Fitting a nanobody to a DUF6922 protein

A phenylalanine sits on a helix of our target, a DUF6922 domain-containing protein from Bacteroidota, in a site that mixes hydrophobic side chains with charged ones. Facing it is a 121-residue nanobody. Every structure and binding outcome here is computed, not measured.

Target sequence: MGHKEKPVFEKRIFWDVHFENLDYDAKAKFVIERVFERGDVPDIRNCRRYYGDEKISEVLLNAKFLPETRMYFAAAVIDKPITEFRCYKLRQSNPELFPY

Starting nanobody: QLQLVETGGGLVKPGGSLRLSCVVSGFSLNLLLLAWVRQAPGKELEWVSSIIPLDGKIYYEDSVKGRFTISTDNAKNTLYLQMSSLKPEDTAVYYCARAIKVPGGLLFDHWGQGTQVTVSS

The predicted pose of the binder on its target:
């Protein structure tokens, strides 16, 4: 029986939780969003290896917020146009909150 | 601020080679979708090649396949275009650009100043 190894992430991107107790399966949405928001290339690769691209695409398309450059990057990685992202739609509806 | 600066253009004879460089500042190139785009005299902009450095996914326009190679050097945060077997029709200003995936293709929202490549006898 294969026991799935815990993903390895920089502790600093999870500054607001008890990192050692983080449940990567129960909190998958939170982890994926945070890694794409704040992680470096190794964190993102480990995230993709652990969750798979299908799960990541589902989470990222429904994310309420990603920084603009991170949203553009995510679109390239999951191979979806930015117009499919919830956070893109929110920026279009609220341009005064996203002046960049 | 994302900034892109191209160098390496010049005059070269048909069949020759050049390597273009694009220094990226403000962001790690590994978190970008990057492209080379060119404009020949009197013609519209033409996409040449693009790369997603994270995945190693590379794309080429058909007329440059086998002759041009896109690559990166992470230590220098630099994108390259190695051009070989150059032809007069490759004469153009070459731009480095950041690309955004949109319906039907790519949108280029940040550009370098361009570097001139002239292929002539």
């Amino acid at each position: 029986m294969g026991h799935k190894e815990k993903p390895v992430f920089e502790k600093r991107i999870f500054w607001d939780v008890h990192f050692e107790n983080l449940d990567y399966d129960a909190k998958a949405k939170f982890v994926i969003e945070r890694v794409f928001e704040r992680g470096d290339v190794p964190d993102i690769r480990n995230c993709r290896r652990y969750y798979g691209d299908e799960k990541i695409s589902e989470v990222l398309l429904n994310a309420k917020f990603l920084p603009e450059t991170r949203m553009y990057f995510a679109a390239a990685v999951i191979d979806k146009p930015i117009t499919e992202f919830r956070c893109y739609k929110l920026r279009q509806s609220n341009p005064e909150l996203f002046p960049y | 601020q994302l900034q892109l600066v191209e160098t390496g253009g010049g005059l070269v004879k048909p069949g020759g080679s050049l390597r273009l460089s694009c220094v990226v500042s403000g962001f790690s190139l590994n978190l970008l979708l990057l492209a080379w785009v060119r404009q020949a005299p009197g013609k519209e902009l033409e996409w040449v090649s693009s790369i997603i450095p994270l995945d190693g996914k590379i794309y080429y326009e058909d007329s440059v396949k086998g002759r041009f190679t896109i690559s990166t050097d992470n230590a220098k945060n630099t994108l390259y275009l190695q051009m070989s077997s150059l032809k007069p029709e490759d004469t153009a200003v070459y731009y480095c650009a950041r690309a955004i995936k949109v319906p039907g293709g790519l949108l280029f929202d940040h550009w370098g100043q361009g570097t001139q490549v002239t292929v002539s006898s």

Residues are numbered sequentially along each chain, without an antibody numbering scheme, which makes that phenylalanine F73. At the start, binder L31 in CDR1 and L54 in CDR2 both touch it, while CDR3 lies against target Y72 and the stretch from D79 to T83. Each design mutates the best sequence so far, the incumbent, and is compared with it. All mutations are in the binder.

Carrying I52V and I100A, the nanobody is predicted to be a weaker binder than the incumbent. Binder I52 rests on target A76, and I100 on target Y72 and I82. With both shortened, the model finds no reliable placement. Lost hydrophobic contact is a plausible cause, though neither mutation can be singled out, and the starting sequence stays.

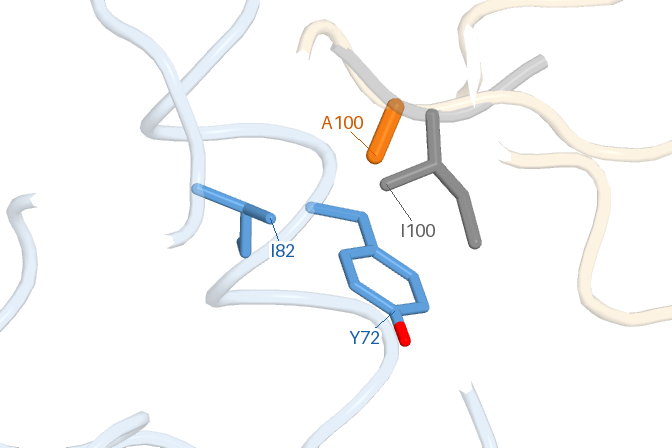
I100A beside target Y72 and I82, with the old side chain in gray, the new one in orange and target residues in blue. Here and below, any dashes link polar atoms that lie close in one sampled model; a bond that most other predictions lack is treated as absent in the text.

Our calculations indicate that R98Q with K101E is roughly neutral toward complex formation. The binder, however, sits differently. Position 98 loses its contact with target Y72, and position 101 trades a salt bridge to target D79 for one to R91, also meeting target F65, P67, Y100 and the E68 backbone. This says little about how glutamate would suit the original site, and neither mutation is kept.

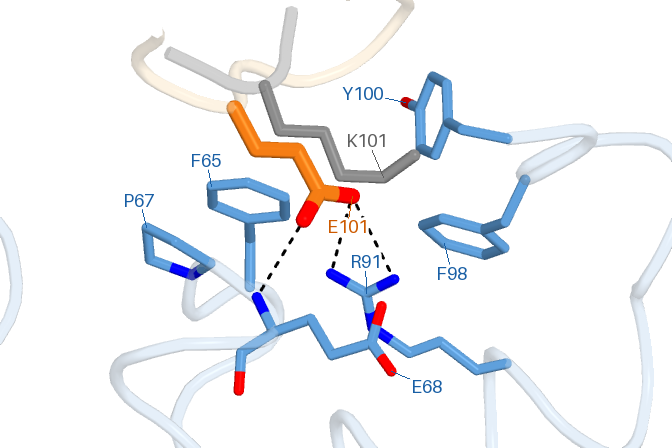
K101E, with the old binder laid onto the new pose, near target F65, P67, E68, R91 and Y100.

The N30E and K101P variant shows reduced binding in the model. In the incumbent, N30 touches target V41, while K101 lies along target D79, K80 and P81 and shares a backbone hydrogen bond with I82. The variant has no dependable pose. Proline removes a charge and may distort CDR3, but N30E could contribute too.

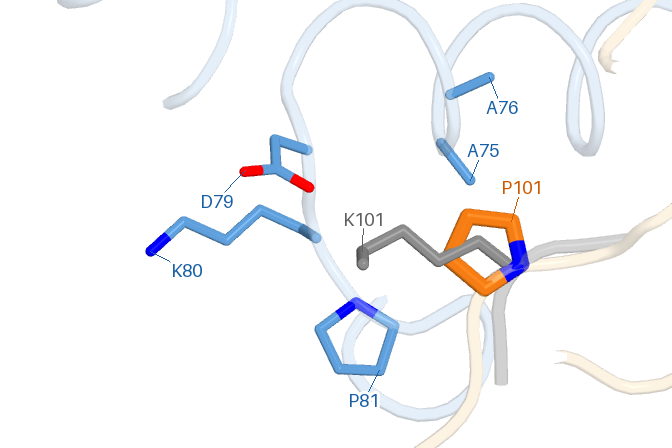
K101P near target D79, K80 and P81.

Think of L54F as a large predicted upgrade to binding. Leucine at this CDR2 position reaches target V41, R45 and F73. Phenylalanine keeps those neighbors, adds I44, R48 and V77, and hydrogen bonds to R45 through its backbone. The broad ring appears to fill the space between helices better, meeting hydrophobic side chains and perhaps the arginines' carbon stems. This design becomes the incumbent.

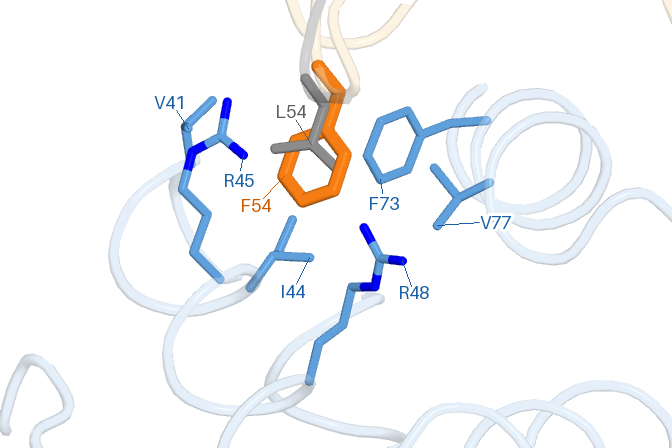
L54F among target V41, I44, R45, R48, F73 and V77.

For the F54A variant, predicted affinity falls sharply. Alanine leaves only a methyl group where the ring spans the target from V41 to V77, and the binder can no longer be placed with confidence. That space likely needs a bulky occupant. F54 stays.

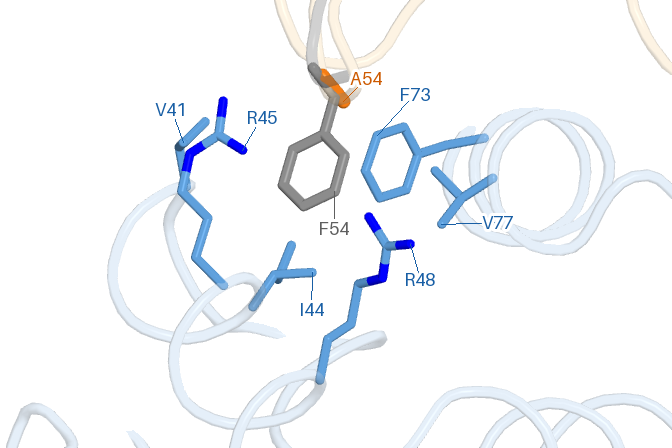
F54A, laid onto the earlier design's pose, among target V41, I44, R45, R48, F73 and V77.

The sequence containing L31F and K57R is predicted to bind more tightly. In the incumbent, L31 touches only target F73, whereas F31 also reaches D40, I44 and R70. In CDR2, K57 has no lasting partner, but R57 hydrogen bonds to the backbone of target A76 and V77. Both the wider ring and arginine's extra hydrogen bond donors could help, so the credit cannot be divided. Both mutations carry forward.

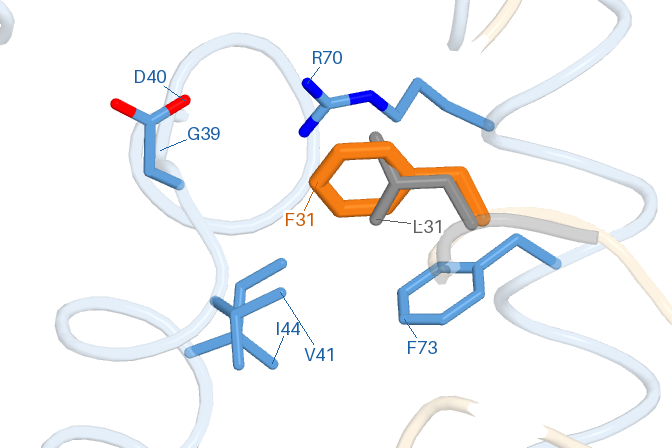
L31F near target D40, I44, R70 and F73.

With L33I, the nanobody is expected to be a weaker binder. Either side chain at this CDR1 position touches target A76, but the variant loses the hydrogen bond from binder R57 to the target V77 backbone. Isoleucine branches closer to the main chain and may fit differently, though the contacts give no firm explanation. L33 stays.

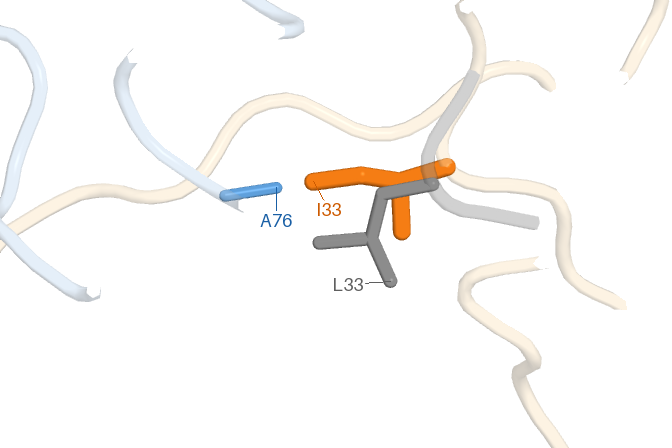
L33I beside target A76.

Our calculations indicate that F31Y disfavors complex formation. Tyrosine keeps target R70 and F73 and gains contact with V41, including a hydrogen bond to its backbone, but gives up D40 and I44. Binder R57 also comes near the like-charged target R48. Accommodating the hydroxyl may pull the ring out of a better seat, and the incumbent keeps F31.

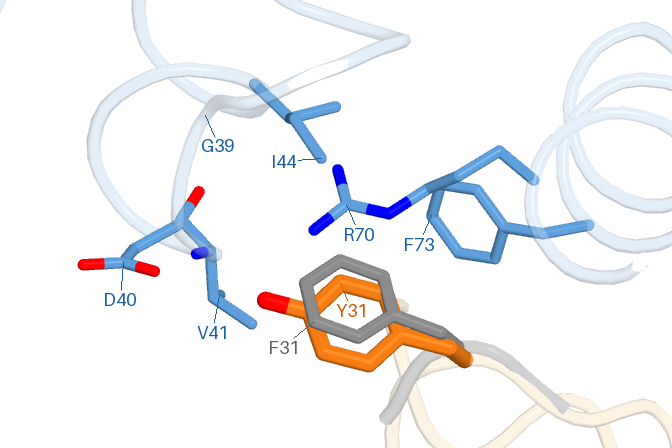
F31Y near target D40, V41, I44, R70 and F73.

The F54L and D55F variant shows greatly reduced binding in the model. Position 54 lets go of target R48 and V77. The new ring at 55 picks up both, but at the price of aspartate's salt bridge with R48. A ring one position along apparently cannot replace the combination of F54 and a neighboring negative charge, so the pair is dropped.

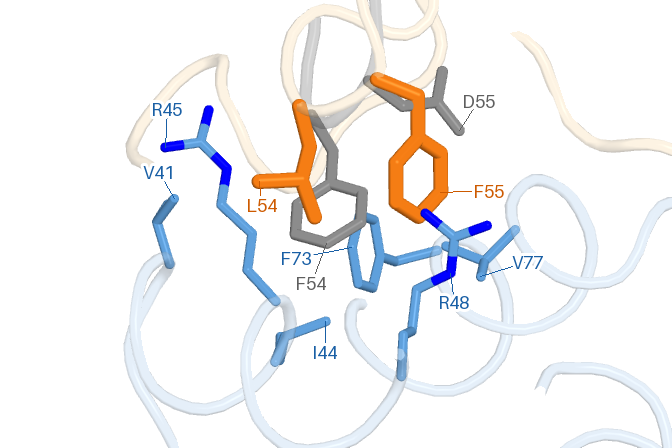
F54L and D55F near target V41, I44, R45, R48, F73 and V77.

K101H amounts to a predicted downgrade. Histidine still lies along target D79, K80 and P81, preserves the backbone hydrogen bond with I82, and adds a hydrogen bond to the K80 backbone. What disappears is the salt bridge with D79. Histidine is shorter than lysine and mostly uncharged at neutral pH, which probably makes it a poorer partner for that aspartate.

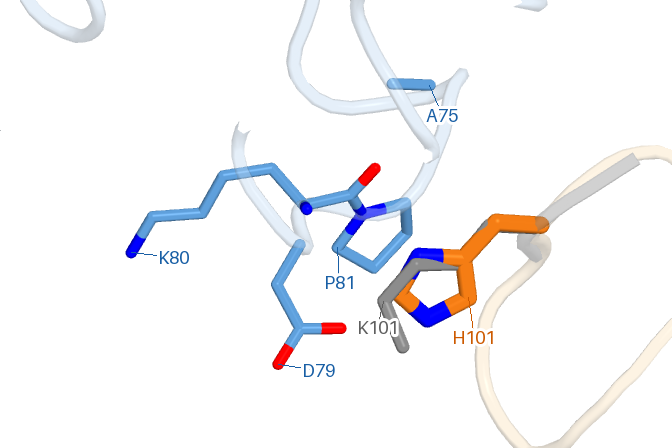
K101H beside target A75, D79, K80 and P81.

For the F27L variant, computed affinity stays about level. Both side chains rest against target T69, suggesting that this CDR1 contact does not need an aromatic ring. With no clear gain, the incumbent retains F27.

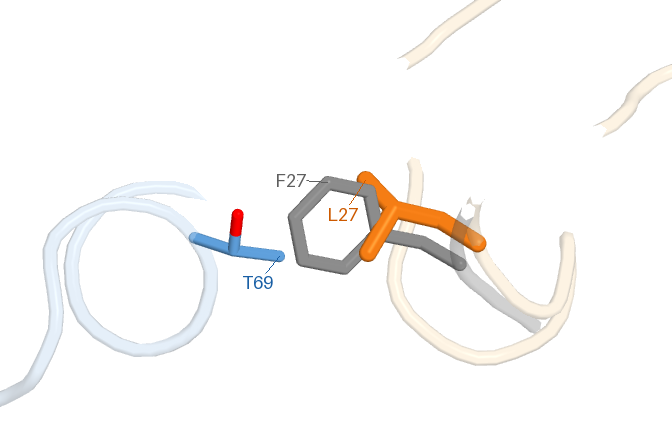
F27L beside target T69.

The sequence containing F31K is predicted to bind far more loosely. The ring that meets target D40, I44, R70 and F73 gives way to a flexible, charged chain, and no convincing pose emerges. Lysine might in principle pair with D40, but it probably suits the hydrophobic I44 and F73, and the positive R70, poorly.

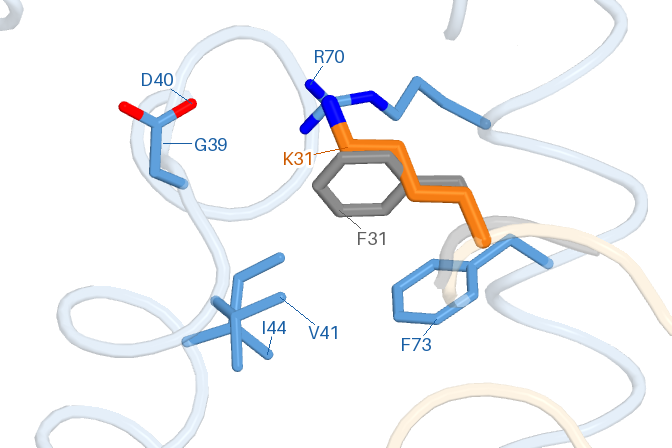
F31K, laid onto the earlier design's pose, near target D40, I44, R70 and F73.

Carrying K101S, the nanobody is modeled as a weaker binder. The backbone hydrogen bond with target I82 survives, but little serine loses the D79 salt bridge and the packing along D79, K80 and P81. Binder R57 also loses its bond to target V77. The lysine side chain seems to add something the backbone alone cannot supply.

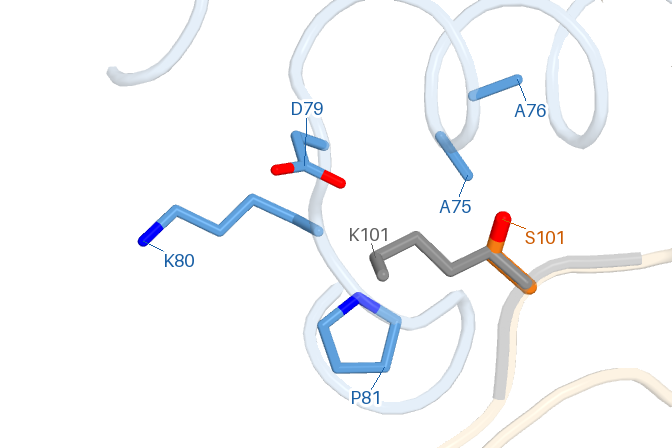
K101S near target D79, K80 and P81.

Our calculations indicate that L33V is about neutral toward complex formation. Valine only grazes target A76, and binder R57 loses its bond to V77, while binder R98 gains a salt bridge with target E68 and a hydrogen bond to T69. These shifts may offset one another, which could explain the difference from L33I, where the same R57 bond goes with no such gains. The incumbent is unchanged.

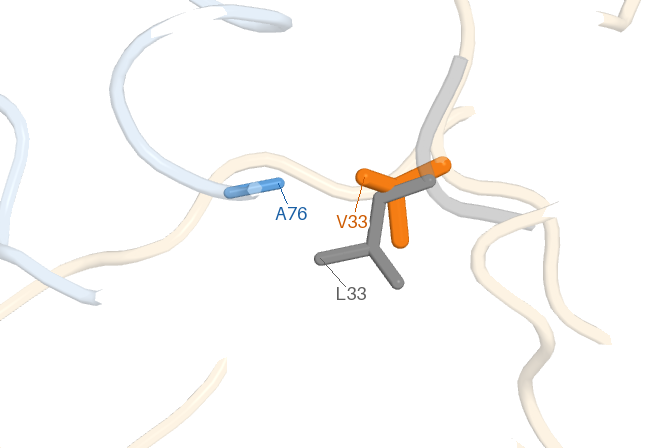
L33V beside target A76.

The I52L variant shows improved binding in the model. Isoleucine at this CDR2 position touches only target A76, while leucine reaches V77 as well. Binder R57 also settles against V77, although it now sits near the positive target R48. Moving the branch one carbon outward seems to fit the same hydrophobic bulk more closely to the helix. L52 joins the incumbent.

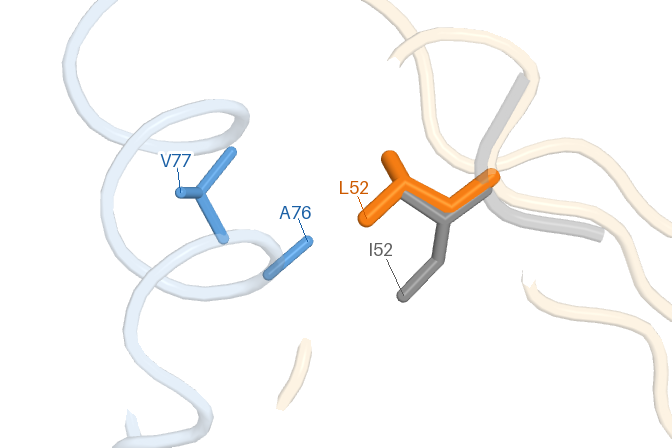
I52L beside target A76 and V77.

Think of L52R as a large predicted downgrade. Arginine hydrogen bonds to the target A76 backbone but gives up leucine's packing, and the losses spread. Binder L33 leaves target A76, binder F54 stops packing against target R45, and binder D55 loses its salt bridge with target R48. A long, charged side chain here probably pushes its neighbors out of place.

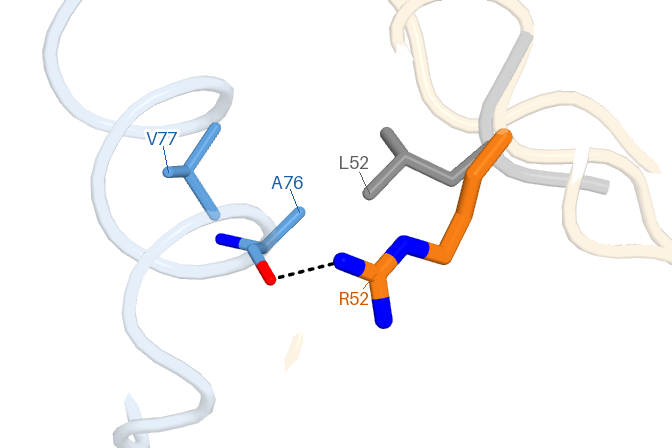
L52R beside target A76 and V77.

For the N30D and L33I variant, predicted affinity drops steeply. The mutated residues still touch target V41 and A76, respectively. However, binder L52 comes away from target A76 and V77, and binder P53 moves onto target F73 and A76, suggesting a shift in CDR2. L33I is unfavorable alone in an earlier incumbent, but the share owed to the new charge at 30 is unknown.

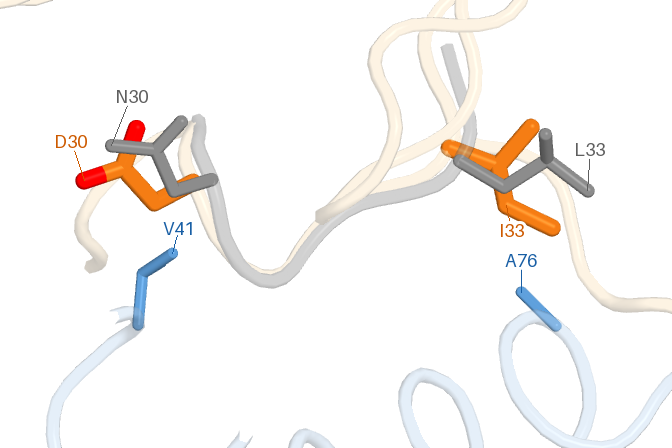
N30D and L33I near target V41 and A76.

The sequence containing L32S and V102E is expected to bind much more loosely. Both positions are marginal contacts before and after, with 32 skimming target F73 and 102 skimming target P81 and I82. Binder F27 leaves target T69, which gains a hydrogen bond from binder R98. These small changes do not explain so large a loss. The two hydrophobic residues may help shape the binder's own loops.

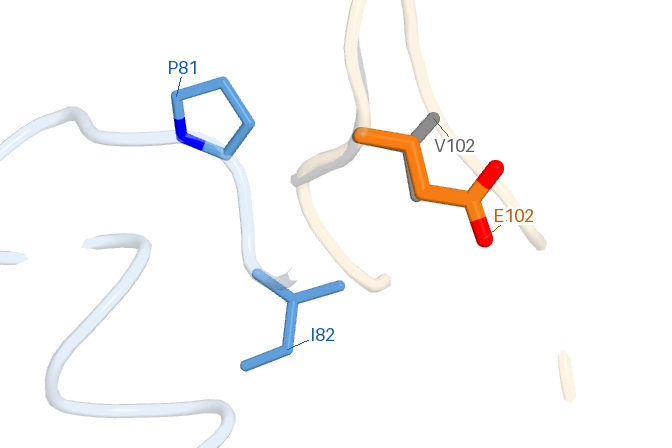
V102E near target P81 and I82.

With D55E and K101I, the nanobody is predicted to be a weaker binder. Glutamate preserves the salt bridge with target R48. Isoleucine touches target A76, K80 and P81 and keeps the backbone bond with I82, but cannot pair with D79. Binder R57 also draws away from target V77 and R48. The missing D79 salt bridge fits the results for K101H and K101S, though D55E may share responsibility.

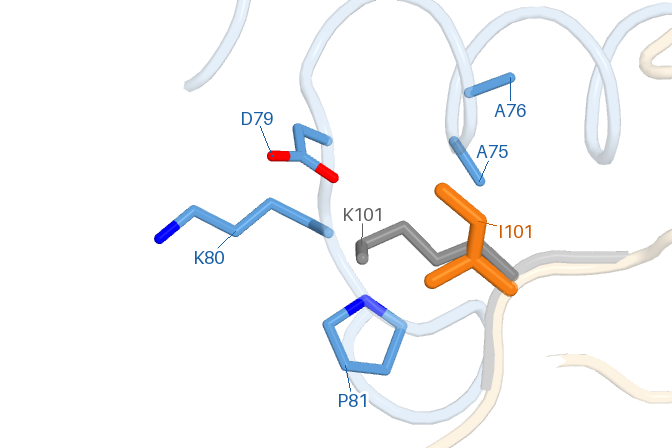
K101I near target A76, D79, K80 and P81.

The best design overall is therefore the one carrying L31F, I52L, L54F and K57R. It is predicted to bind far better than the start, and its interface is modeled with confidence.

Final sequence: QLQLVETGGGLVKPGGSLRLSCVVSGFSLNFLLLAWVRQAPGKELEWVSSILPFDGRIYYEDSVKGRFTISTDNAKNTLYLQMSSLKPEDTAVYYCARAIKVPGGLLFDHWGQGTQVTVSS

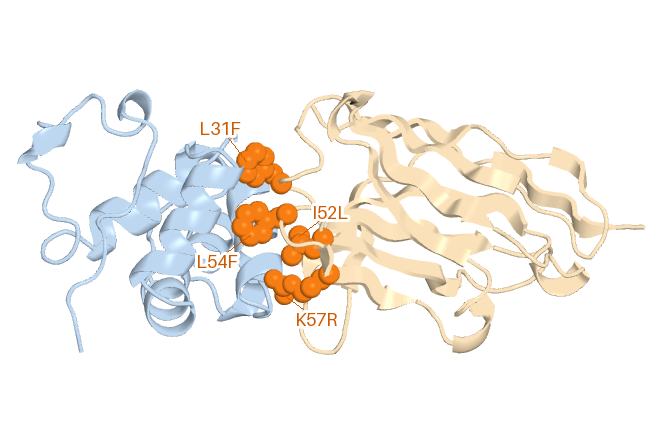
The whole final complex, with the target in pale blue, the binder in pale orange and side chains that differ from the start as orange spheres.

For this target, the predictions favor two binder phenylalanines around target F73 and I44. The clearest case is position 54, where the ring far outperforms leucine and alanine. At 31, phenylalanine beats tyrosine and, by a wide margin, lysine. Nearby, position 52 does best with leucine against target A76 and V77, and 33 accepts leucine or valine more readily than isoleucine. Position 27 does about equally well with phenylalanine or leucine.

Around that hydrophobic center, the favored binder pairs lysine at 101 with target D79, an acidic residue at 55 with target R48, and arginine at 57 with the backbone of target A76 and V77. Of those three, only the lysine is tested on its own. The predictions argue against shrinking 54, putting a positive charge at 31 or 52, giving up the D79 salt bridge in this pose, or making 32 and 102 polar together. They also counsel against trading good packing or a charge pair for an extra hydrogen bond.